# Mutations in a minibinder against a bacterial DUF2493 protein

## The starting design

The starting design is a 63-residue minibinder that lays its first two helices against a helical face of a bacterial DUF2493 domain-containing protein.

Target: MIIFFNGGLFLKILVSGSRYYKNYRKILSFLTRMKQKHSEVIVVEGGARGADTLARKACEKLNIKCKEYNANWEKYGRAAGPIRNQQMLDDNDDIEIVAIFHEELNKSKGTKDMLKRARKANKEIVKFN

Starting binder: NLPLYTFLDLVLIATIMGEDMSDESFEKLLDRVKAAVDANGGKIPMSDFMKIYNKVAEEERQQ

Backbone model:
Amino acid sequence: MIIFFNGGLFLKILVSGSRYYKNYRKILSFLTRMKQKHSEVIVVEGGARGADTLARKACEKLNIKCKEYNANWEKYGRAAGPIRNQQMLDDNDDIEIVAIFHEELNKSKGTKDMLKRARKANKEIVKFN
Amino acid sequence: NLPLYTFLDLVLIATIMGEDMSDESFEKLLDRVKAAVDANGGKIPMSDFMKIYNKVAEEERQQ
């Protein structure tokens, strides 16, 4: 890795995925490998059950800073997820990787929404089953 | 001469070795490994990890 102007050797990862994702060990292994390769790792996740909650638990286990963005369902209803997804990208323009954890991508509107926004923001996207 | 392993090393080793271990036992394994690593200056030898692993695996078999 080449030295970056923006203050260093850190990696910011947005974790997203299915609210039914259960493979904690896949998330844990991915984040472990990232922390081994980089001086500092920061995770951004959306506070949902499934992949988001498992990512937060993995971060706690690995002592990785985790920035959680909860959707405000009460205020925004069905729009809360997309608003939160965009807020994560807007607040964190230094996200380098968007990691998507899903069993069936075509059955998760929230995960498809995050994927679309990540592509529009030109982020590197990695997907796991 | 004795190789020592960090917690991060041992997480990856545990995911391979404990593939068939229940999630409850796997979490117990990681908690015990972390405690041992922290108590020993951040690294432990494979023999210490294996003692912890075998104990957790035995406890799972007896349930």
């Amino acid at each position: 890795m080449i030295i970056f102007f923006n203050g260093g050797l850190f990696l910011k990862i947005l974790v997203s995925g299915s609210r039914y994702y259960k493979n904690y060990r896949k998330i844990l292994s991915f984040l472990t490998r990232m922390k081994q390769k980089h001086s500092e790792v920061i995770v951004v996740e959306g506070g949902a059950r499934g992949a988001d909650t498992l990512a937060r638990k993995a971060c706690e286990k690995l002592n990785i800073k985790c920035k959680e963005y909860n959707a405000n369902w009460e205020k925004y209803g069905r729009a809360a997820g997309p608003i939160r997804n965009q807020q994560m990208l807007d607040d964190n323009d230094d996200i380098e990787i968007v990691a998507i954890f899903h069993e069936e991508l075509n059955k998760s509107k929230g995960t498809k929404d995050m994927l679309k926004r990540a592509r529009k923001a030109n982020k590197e996207i990695v997907k796991f089953n | 001469n004795l190789p020592l392993y960090t917690f991060l090393d041992l997480v990856l080793i545990a995911t391979i070795m404990g593939e068939d271990m229940s999630d409850e036992s796997f979490e117990k394994l990681l908690d015990r490994v972390k405690a041992a690593v922290d108590a020993n200056g951040g690294k432990i030898p494979m023999s210490d990890f294996m003692k912890i692993y075998n104990k957790v695996a035995e406890e799972e078999r007896q349930q």

On binder helix 1, Leu8, Val11 and Leu12 cover the target's surface around Thr32, Asp9 hydrogen-bonds to target Gln36, and Phe7 rests against target Lys61. The backbone of binder Gly18, Met21 and Ser22 hydrogen-bonds to target Arg25. On helix 2, Asp23 forms a salt bridge with Arg25, Glu27 and Asp31 do so with Lys61, and Phe26 and Leu30 add nonpolar contact.

All structures and changes in binding described here come from computation, and none has been measured. Each mutant is compared with its parent, the best design up to that point.

## N1Q and D20G

Binder Asn1 and Asp20 lie in loops, without lasting target contact. Predicted binding is essentially unchanged with N1Q and D20G, and the parent stays. Neither new residue engages the target.

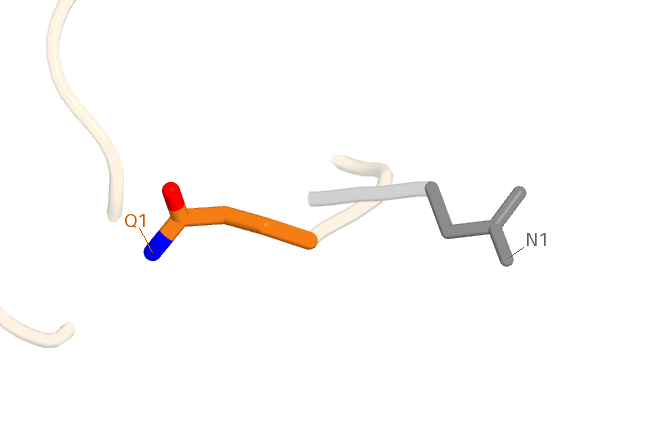
N1Q, with no target residue near enough to draw; close-ups show old side chains in gray, new ones in orange and target residues in blue. Throughout, dashed lines are the polar contacts of just the one model drawn; the text follows the consensus of the predictions, so the two can differ.

## L12F and D31K

Binder Leu12 lies against target Ser29, Thr32 and Arg33, while Asp31 pairs with Lys61. L12F with D31K is predicted to weaken binding greatly. The mutant cannot be placed reliably; the ring may crowd helix 1, or the new lysine may repel Lys61.

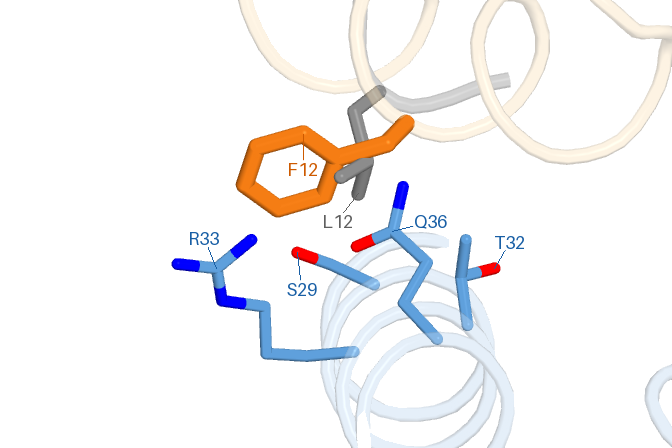
L12F beside target Ser29, Thr32, Arg33 and Gln36.

## D31E

D31E lengthens the binder acid that pairs with target Lys61 by one methylene. Predicted binding is weaker. Glu31 only grazes Lys61, suggesting that the salt bridge depends on reach as well as charge.

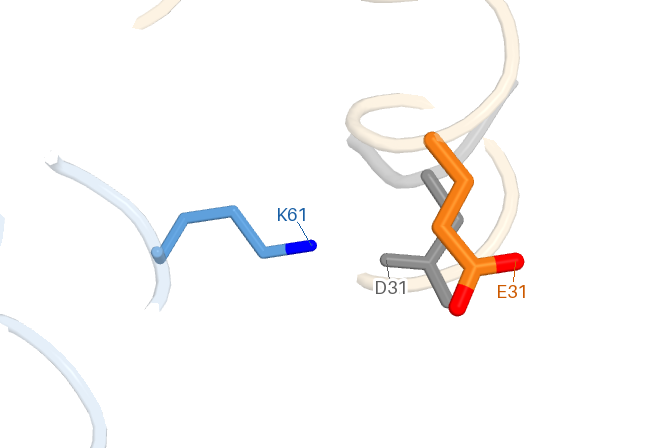
D31E beside target Lys61.

## F26Y and E27Y

Tyrosines replace binder Phe26, which covers target Arg25 and Leu28, and Glu27, a partner of Lys61. Predicted binding is much reduced, and the binder's position becomes uncertain. A hydroxyl in a nonpolar contact or the lost charge could be responsible.

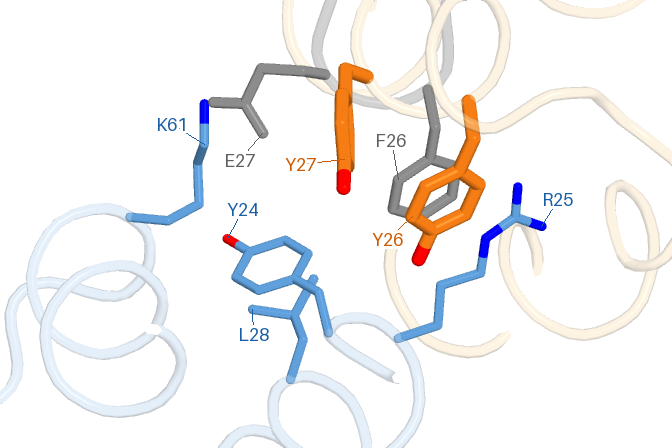
F26Y and E27Y with target Tyr24, Arg25, Leu28 and Lys61.

## N1Q and L10F

N1Q now accompanies L10F in binder helix 1; neither original residue has a stable target contact. The pair is predicted to strengthen binding, and this mutant becomes the parent. Gln1 and Phe10 also stay off the target, so contacts do not explain the gain. The earlier neutral result with N1Q points toward Phe10, but neither mutation is tested alone.

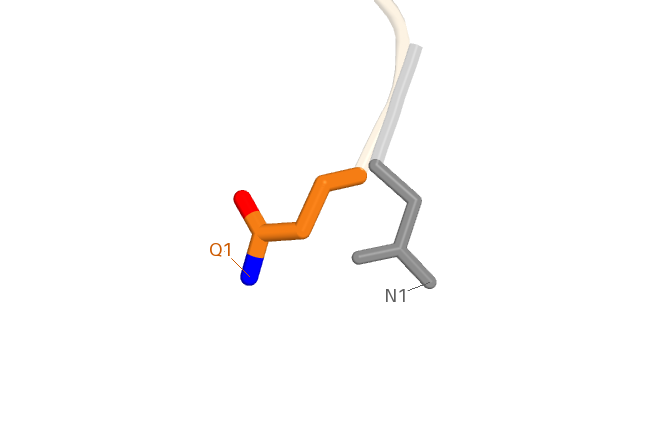
N1Q, with no target residue close enough to show.

## F7W

F7W enlarges the binder ring resting against target Lys61. The mutant is predicted to bind far more weakly. Trp7 keeps that contact and adds a hydrogen bond to the Lys61 backbone, so the contacts give no clear reason, although the larger ring may fit less comfortably.

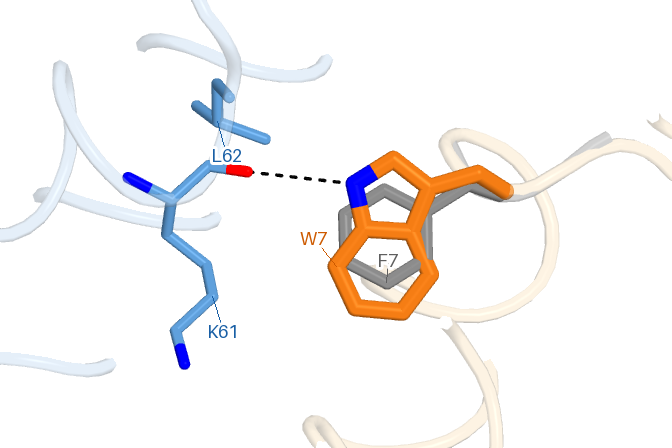
F7W beside target Lys61 and Leu62.

## F7E and F26W

These mutations alter binder Phe7, against target Lys61, and Phe26, against Arg25 and Leu28. Predicted binding is much weaker, with no dependable bound structure. Glutamate gives up nonpolar surface and tryptophan adds bulk, and either could unseat the binder.

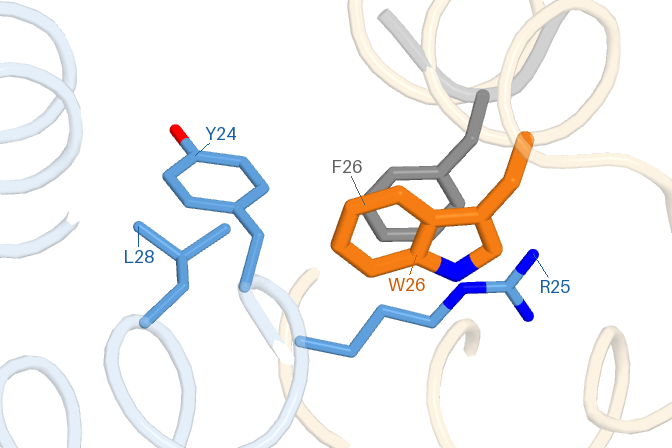
F26W with target Tyr24, Arg25 and Leu28.

## E27L and D31E

Binder Glu27 and Asp31 both form salt bridges with target Lys61. Changing them together is predicted to weaken binding sharply. The arrangement of the complex is unresolved, plausibly because one acid is gone and the other has an unsuitable length.

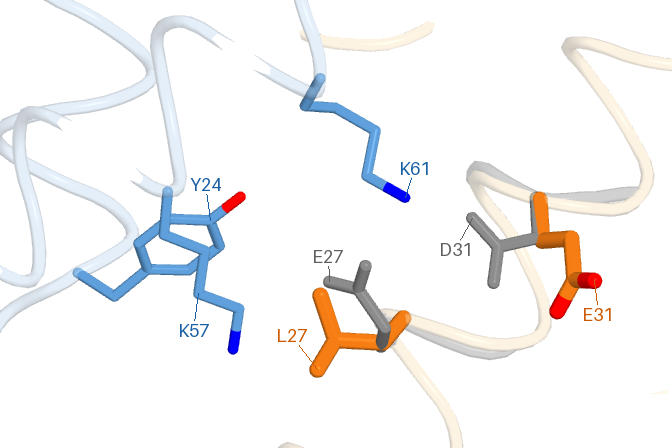
E27L and D31E, laid onto the earlier design's pose, with target Tyr24, Lys57 and Lys61.

## F7L and L12W

In binder helix 1, F7L shrinks the residue against target Lys61, and L12W enlarges the one against Ser29, Thr32 and Arg33. Predicted binding is greatly reduced, and no trustworthy placement emerges. This echoes the mutant carrying L12F, but neither isolates the effect of a ring at position 12.

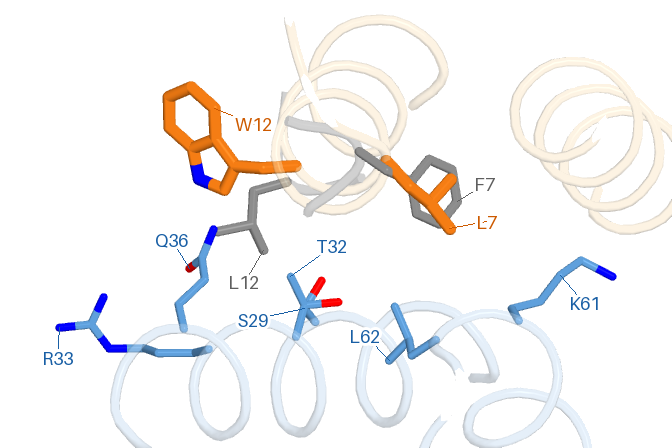
L12W and F7L with target Ser29, Thr32, Arg33, Gln36, Lys61 and Leu62.

## T15D and F26V

Binder Thr15 only brushes target Arg25 and Ser29, while Phe26 covers Arg25 and Leu28. The double mutant is predicted to bind much more weakly, and its binding mode is unclear. Valine may leave a gap over Leu28, and aspartate may be costly to bury nearby.

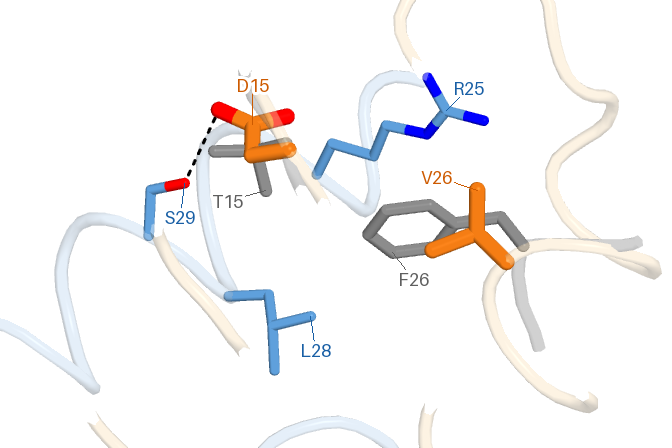
T15D and F26V with target Arg25, Leu28 and Ser29.

## L30Y

L30Y places an aromatic ring where binder Leu30 meets target Lys61. Predicted binding is far weaker. Tyr30 contacts target Leu28, Thr32, Lys61 and Leu62 and hydrogen-bonds to Thr32, but the rest of the interface shifts. Binder Val11 trades target Leu28 for Ser29, Leu8 loses Lys35, and Asp9 loses its hydrogen bond to Gln36. Binder Thr15 and Asp23 gain contact with Arg25 and Tyr24, respectively. The ring probably makes room by displacing helix 1.

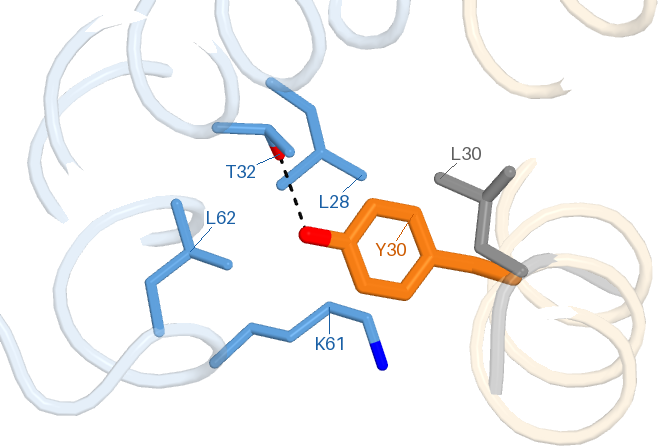
L30Y with target Leu28, Thr32, Lys61 and Leu62, the old binder laid onto the new pose.

## E27L

Here E27L alone replaces a binder acid paired with target Lys61. It is predicted to weaken binding substantially. Leu27 lies against target Tyr24 instead, a nonpolar contact that apparently cannot replace the salt bridge.

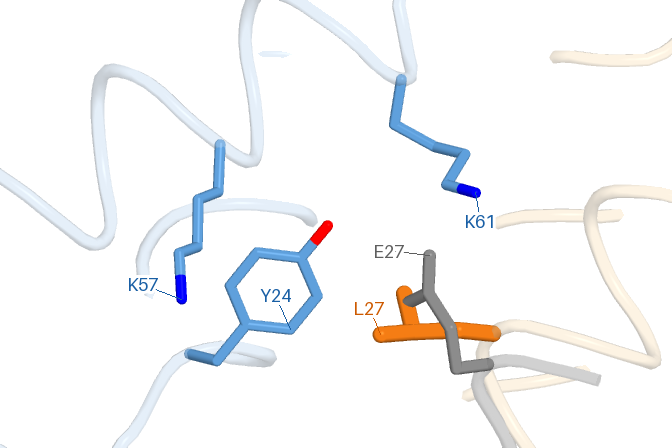
E27L with target Tyr24, Lys57 and Lys61.

## E27K and D31F

Lysine and phenylalanine replace the binder's acidic partners of target Lys61. Predicted binding is greatly reduced, and the complex cannot be modelled with confidence. Both acids are lost, and Lys27 likely adds repulsion near target Lys57 and Lys61.

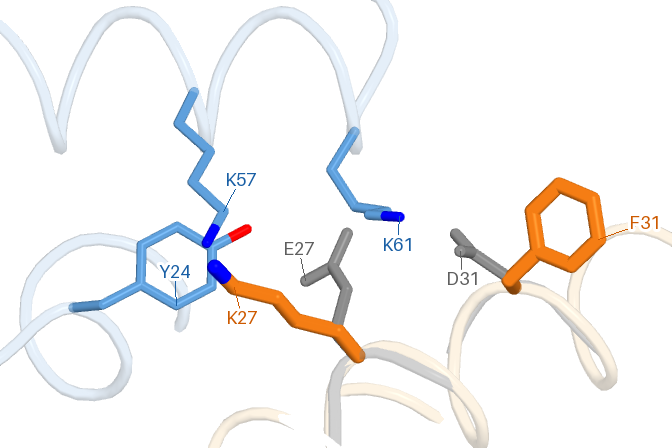
E27K and D31F, laid onto the earlier design's pose, with target Tyr24, Lys57 and Lys61.

## E27N

E27N substitutes a shorter, neutral amide for the binder glutamate paired with target Lys61. The mutant is predicted to bind far more weakly. Asn27 hydrogen-bonds to target Tyr24 instead. Together with E27L, this suggests that the position needs a negative charge within reach of Lys61.

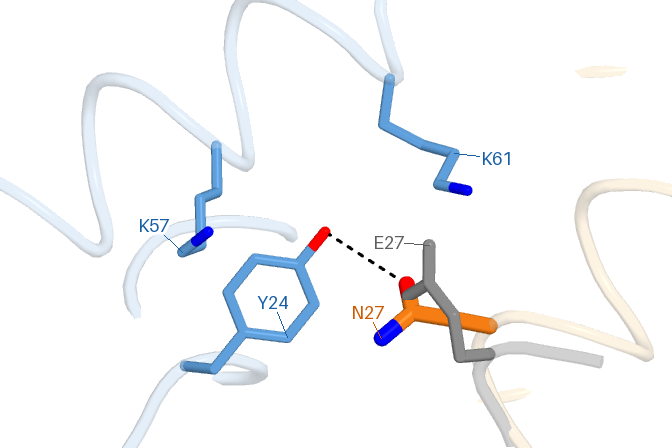
E27N with target Tyr24, Lys57 and Lys61.

## E19Y

E19Y changes a binder loop residue that makes only marginal contact with target Arg25. Predicted binding is much weaker. Tyr19 is equally peripheral, so contacts do not account for the result; the glutamate may help through longer-range attraction to this basic surface.

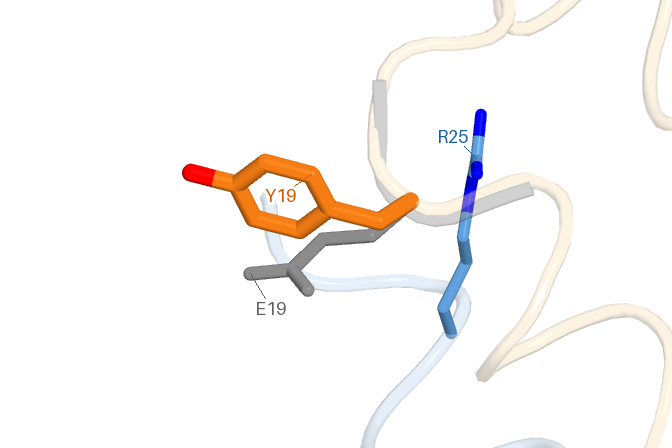
E19Y beside target Arg25.

## D23T

Binder Asp23, at the start of helix 2, forms a salt bridge with target Arg25. D23T is predicted to weaken binding greatly. Thr23 scarcely reaches the arginine. The backbone of binder Glu19 gains a hydrogen bond to Arg25, and Glu27 gains contact with target Tyr24, but these seem not to offset the lost charge pair.

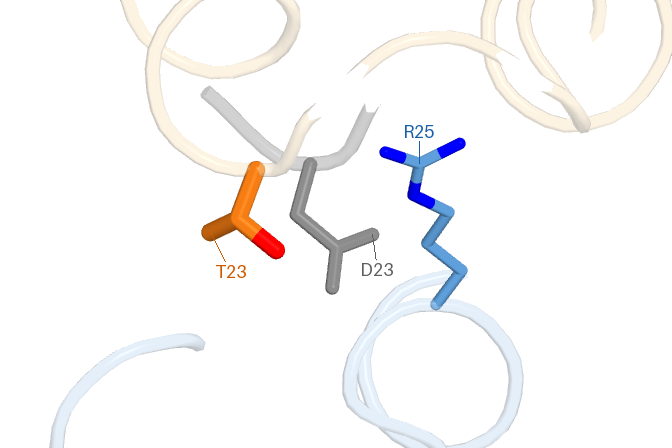
D23T beside target Arg25.

## E27S and L30V

E27S and L30V shorten the binder residues that give target Lys61 a salt bridge and a nonpolar contact. Predicted binding is sharply reduced, and the binder has no well-defined position. Losing the acid fits the other position 27 results, while valine's share is unknown.

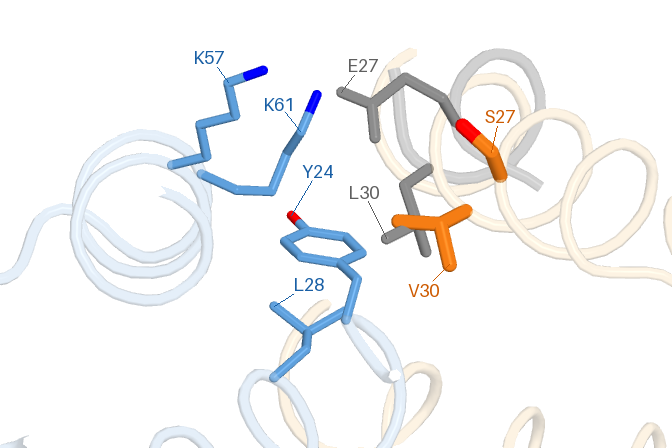
E27S and L30V with target Tyr24, Leu28, Lys57 and Lys61.

## T15I

T15I alters the binder helix 1 residue that lightly touches target Arg25 and Ser29. The mutant is predicted to bind more tightly and becomes the parent. Ile15 sits firmly against both residues and also reaches target Leu28. Isoleucine keeps threonine's branched shape but is larger and nonpolar, so it probably fills space that threonine leaves open.

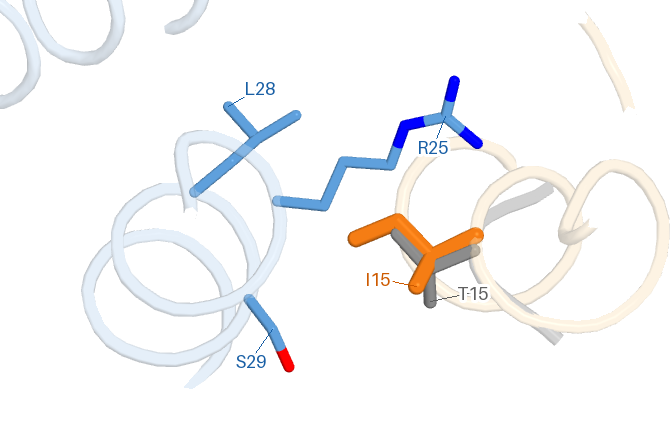
T15I with target Arg25, Leu28 and Ser29.

## E19I and L30S

Binder Glu19 sits at the fringe of target Arg25, and Leu30 lies against Lys61. With E19I and L30S, predicted binding is far weaker. Ile19 remains peripheral. Ser30 still contacts Lys61 and hydrogen-bonds to it, but binder Ile15 loses target Leu28. Reduced nonpolar packing or the missing loop charge could explain the decline.

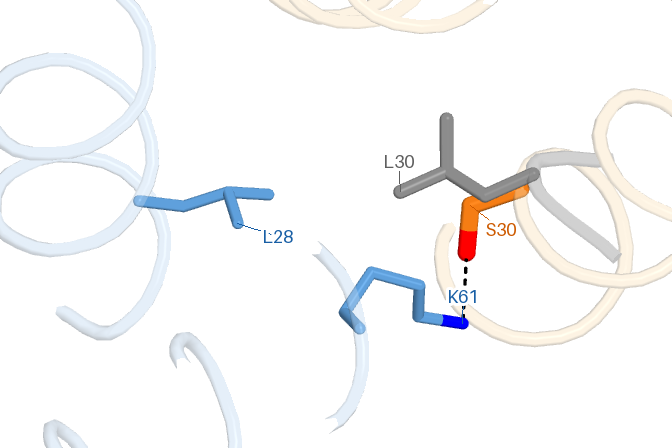
L30S with target Leu28 and Lys61.

## The final design

The best design carries N1Q, L10F and T15I. Its interface is modelled with confidence, and it is predicted to bind much more tightly than the starting design.

Final binder: QLPLYTFLDFVLIAIIMGEDMSDESFEKLLDRVKAAVDANGGKIPMSDFMKIYNKVAEEERQQ

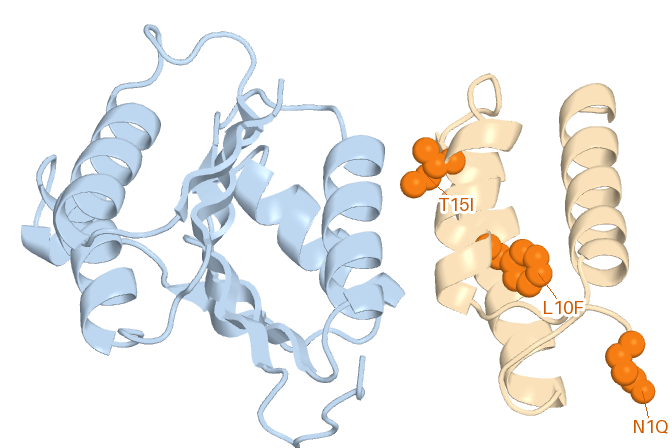
The final complex, with the target in pale blue, the binder in pale orange and side chains that differ from the start as orange spheres.

## What this target wants from a binder

The predictions favor a fitted nonpolar patch flanked by acids. Binder Leu8, Val11, Leu12, Ile15 and Phe26 cover the target helix from Arg25 to Gln36, with a branched hydrophobic side chain preferred to threonine at position 15. Phe7 and Leu30 lie against target Lys61.

Target Arg25 is best served by binder Asp23 and backbone hydrogen bonds from Gly18 and Met21, with Glu19 kept nearby. Target Lys61 favors glutamate at binder position 27 and the shorter aspartate at 31, while Asp9 hydrogen-bonds to target Gln36. Gln1 and Phe10 are favored as a pair, for reasons the interface does not reveal.

The predictions argue against removing the acids at 19, 23 and 27, lengthening Asp31, or enlarging Phe7 or Leu30, even when a new hydrogen bond results. Changes at 12 and 26 are also disfavored, though only tested alongside other mutations.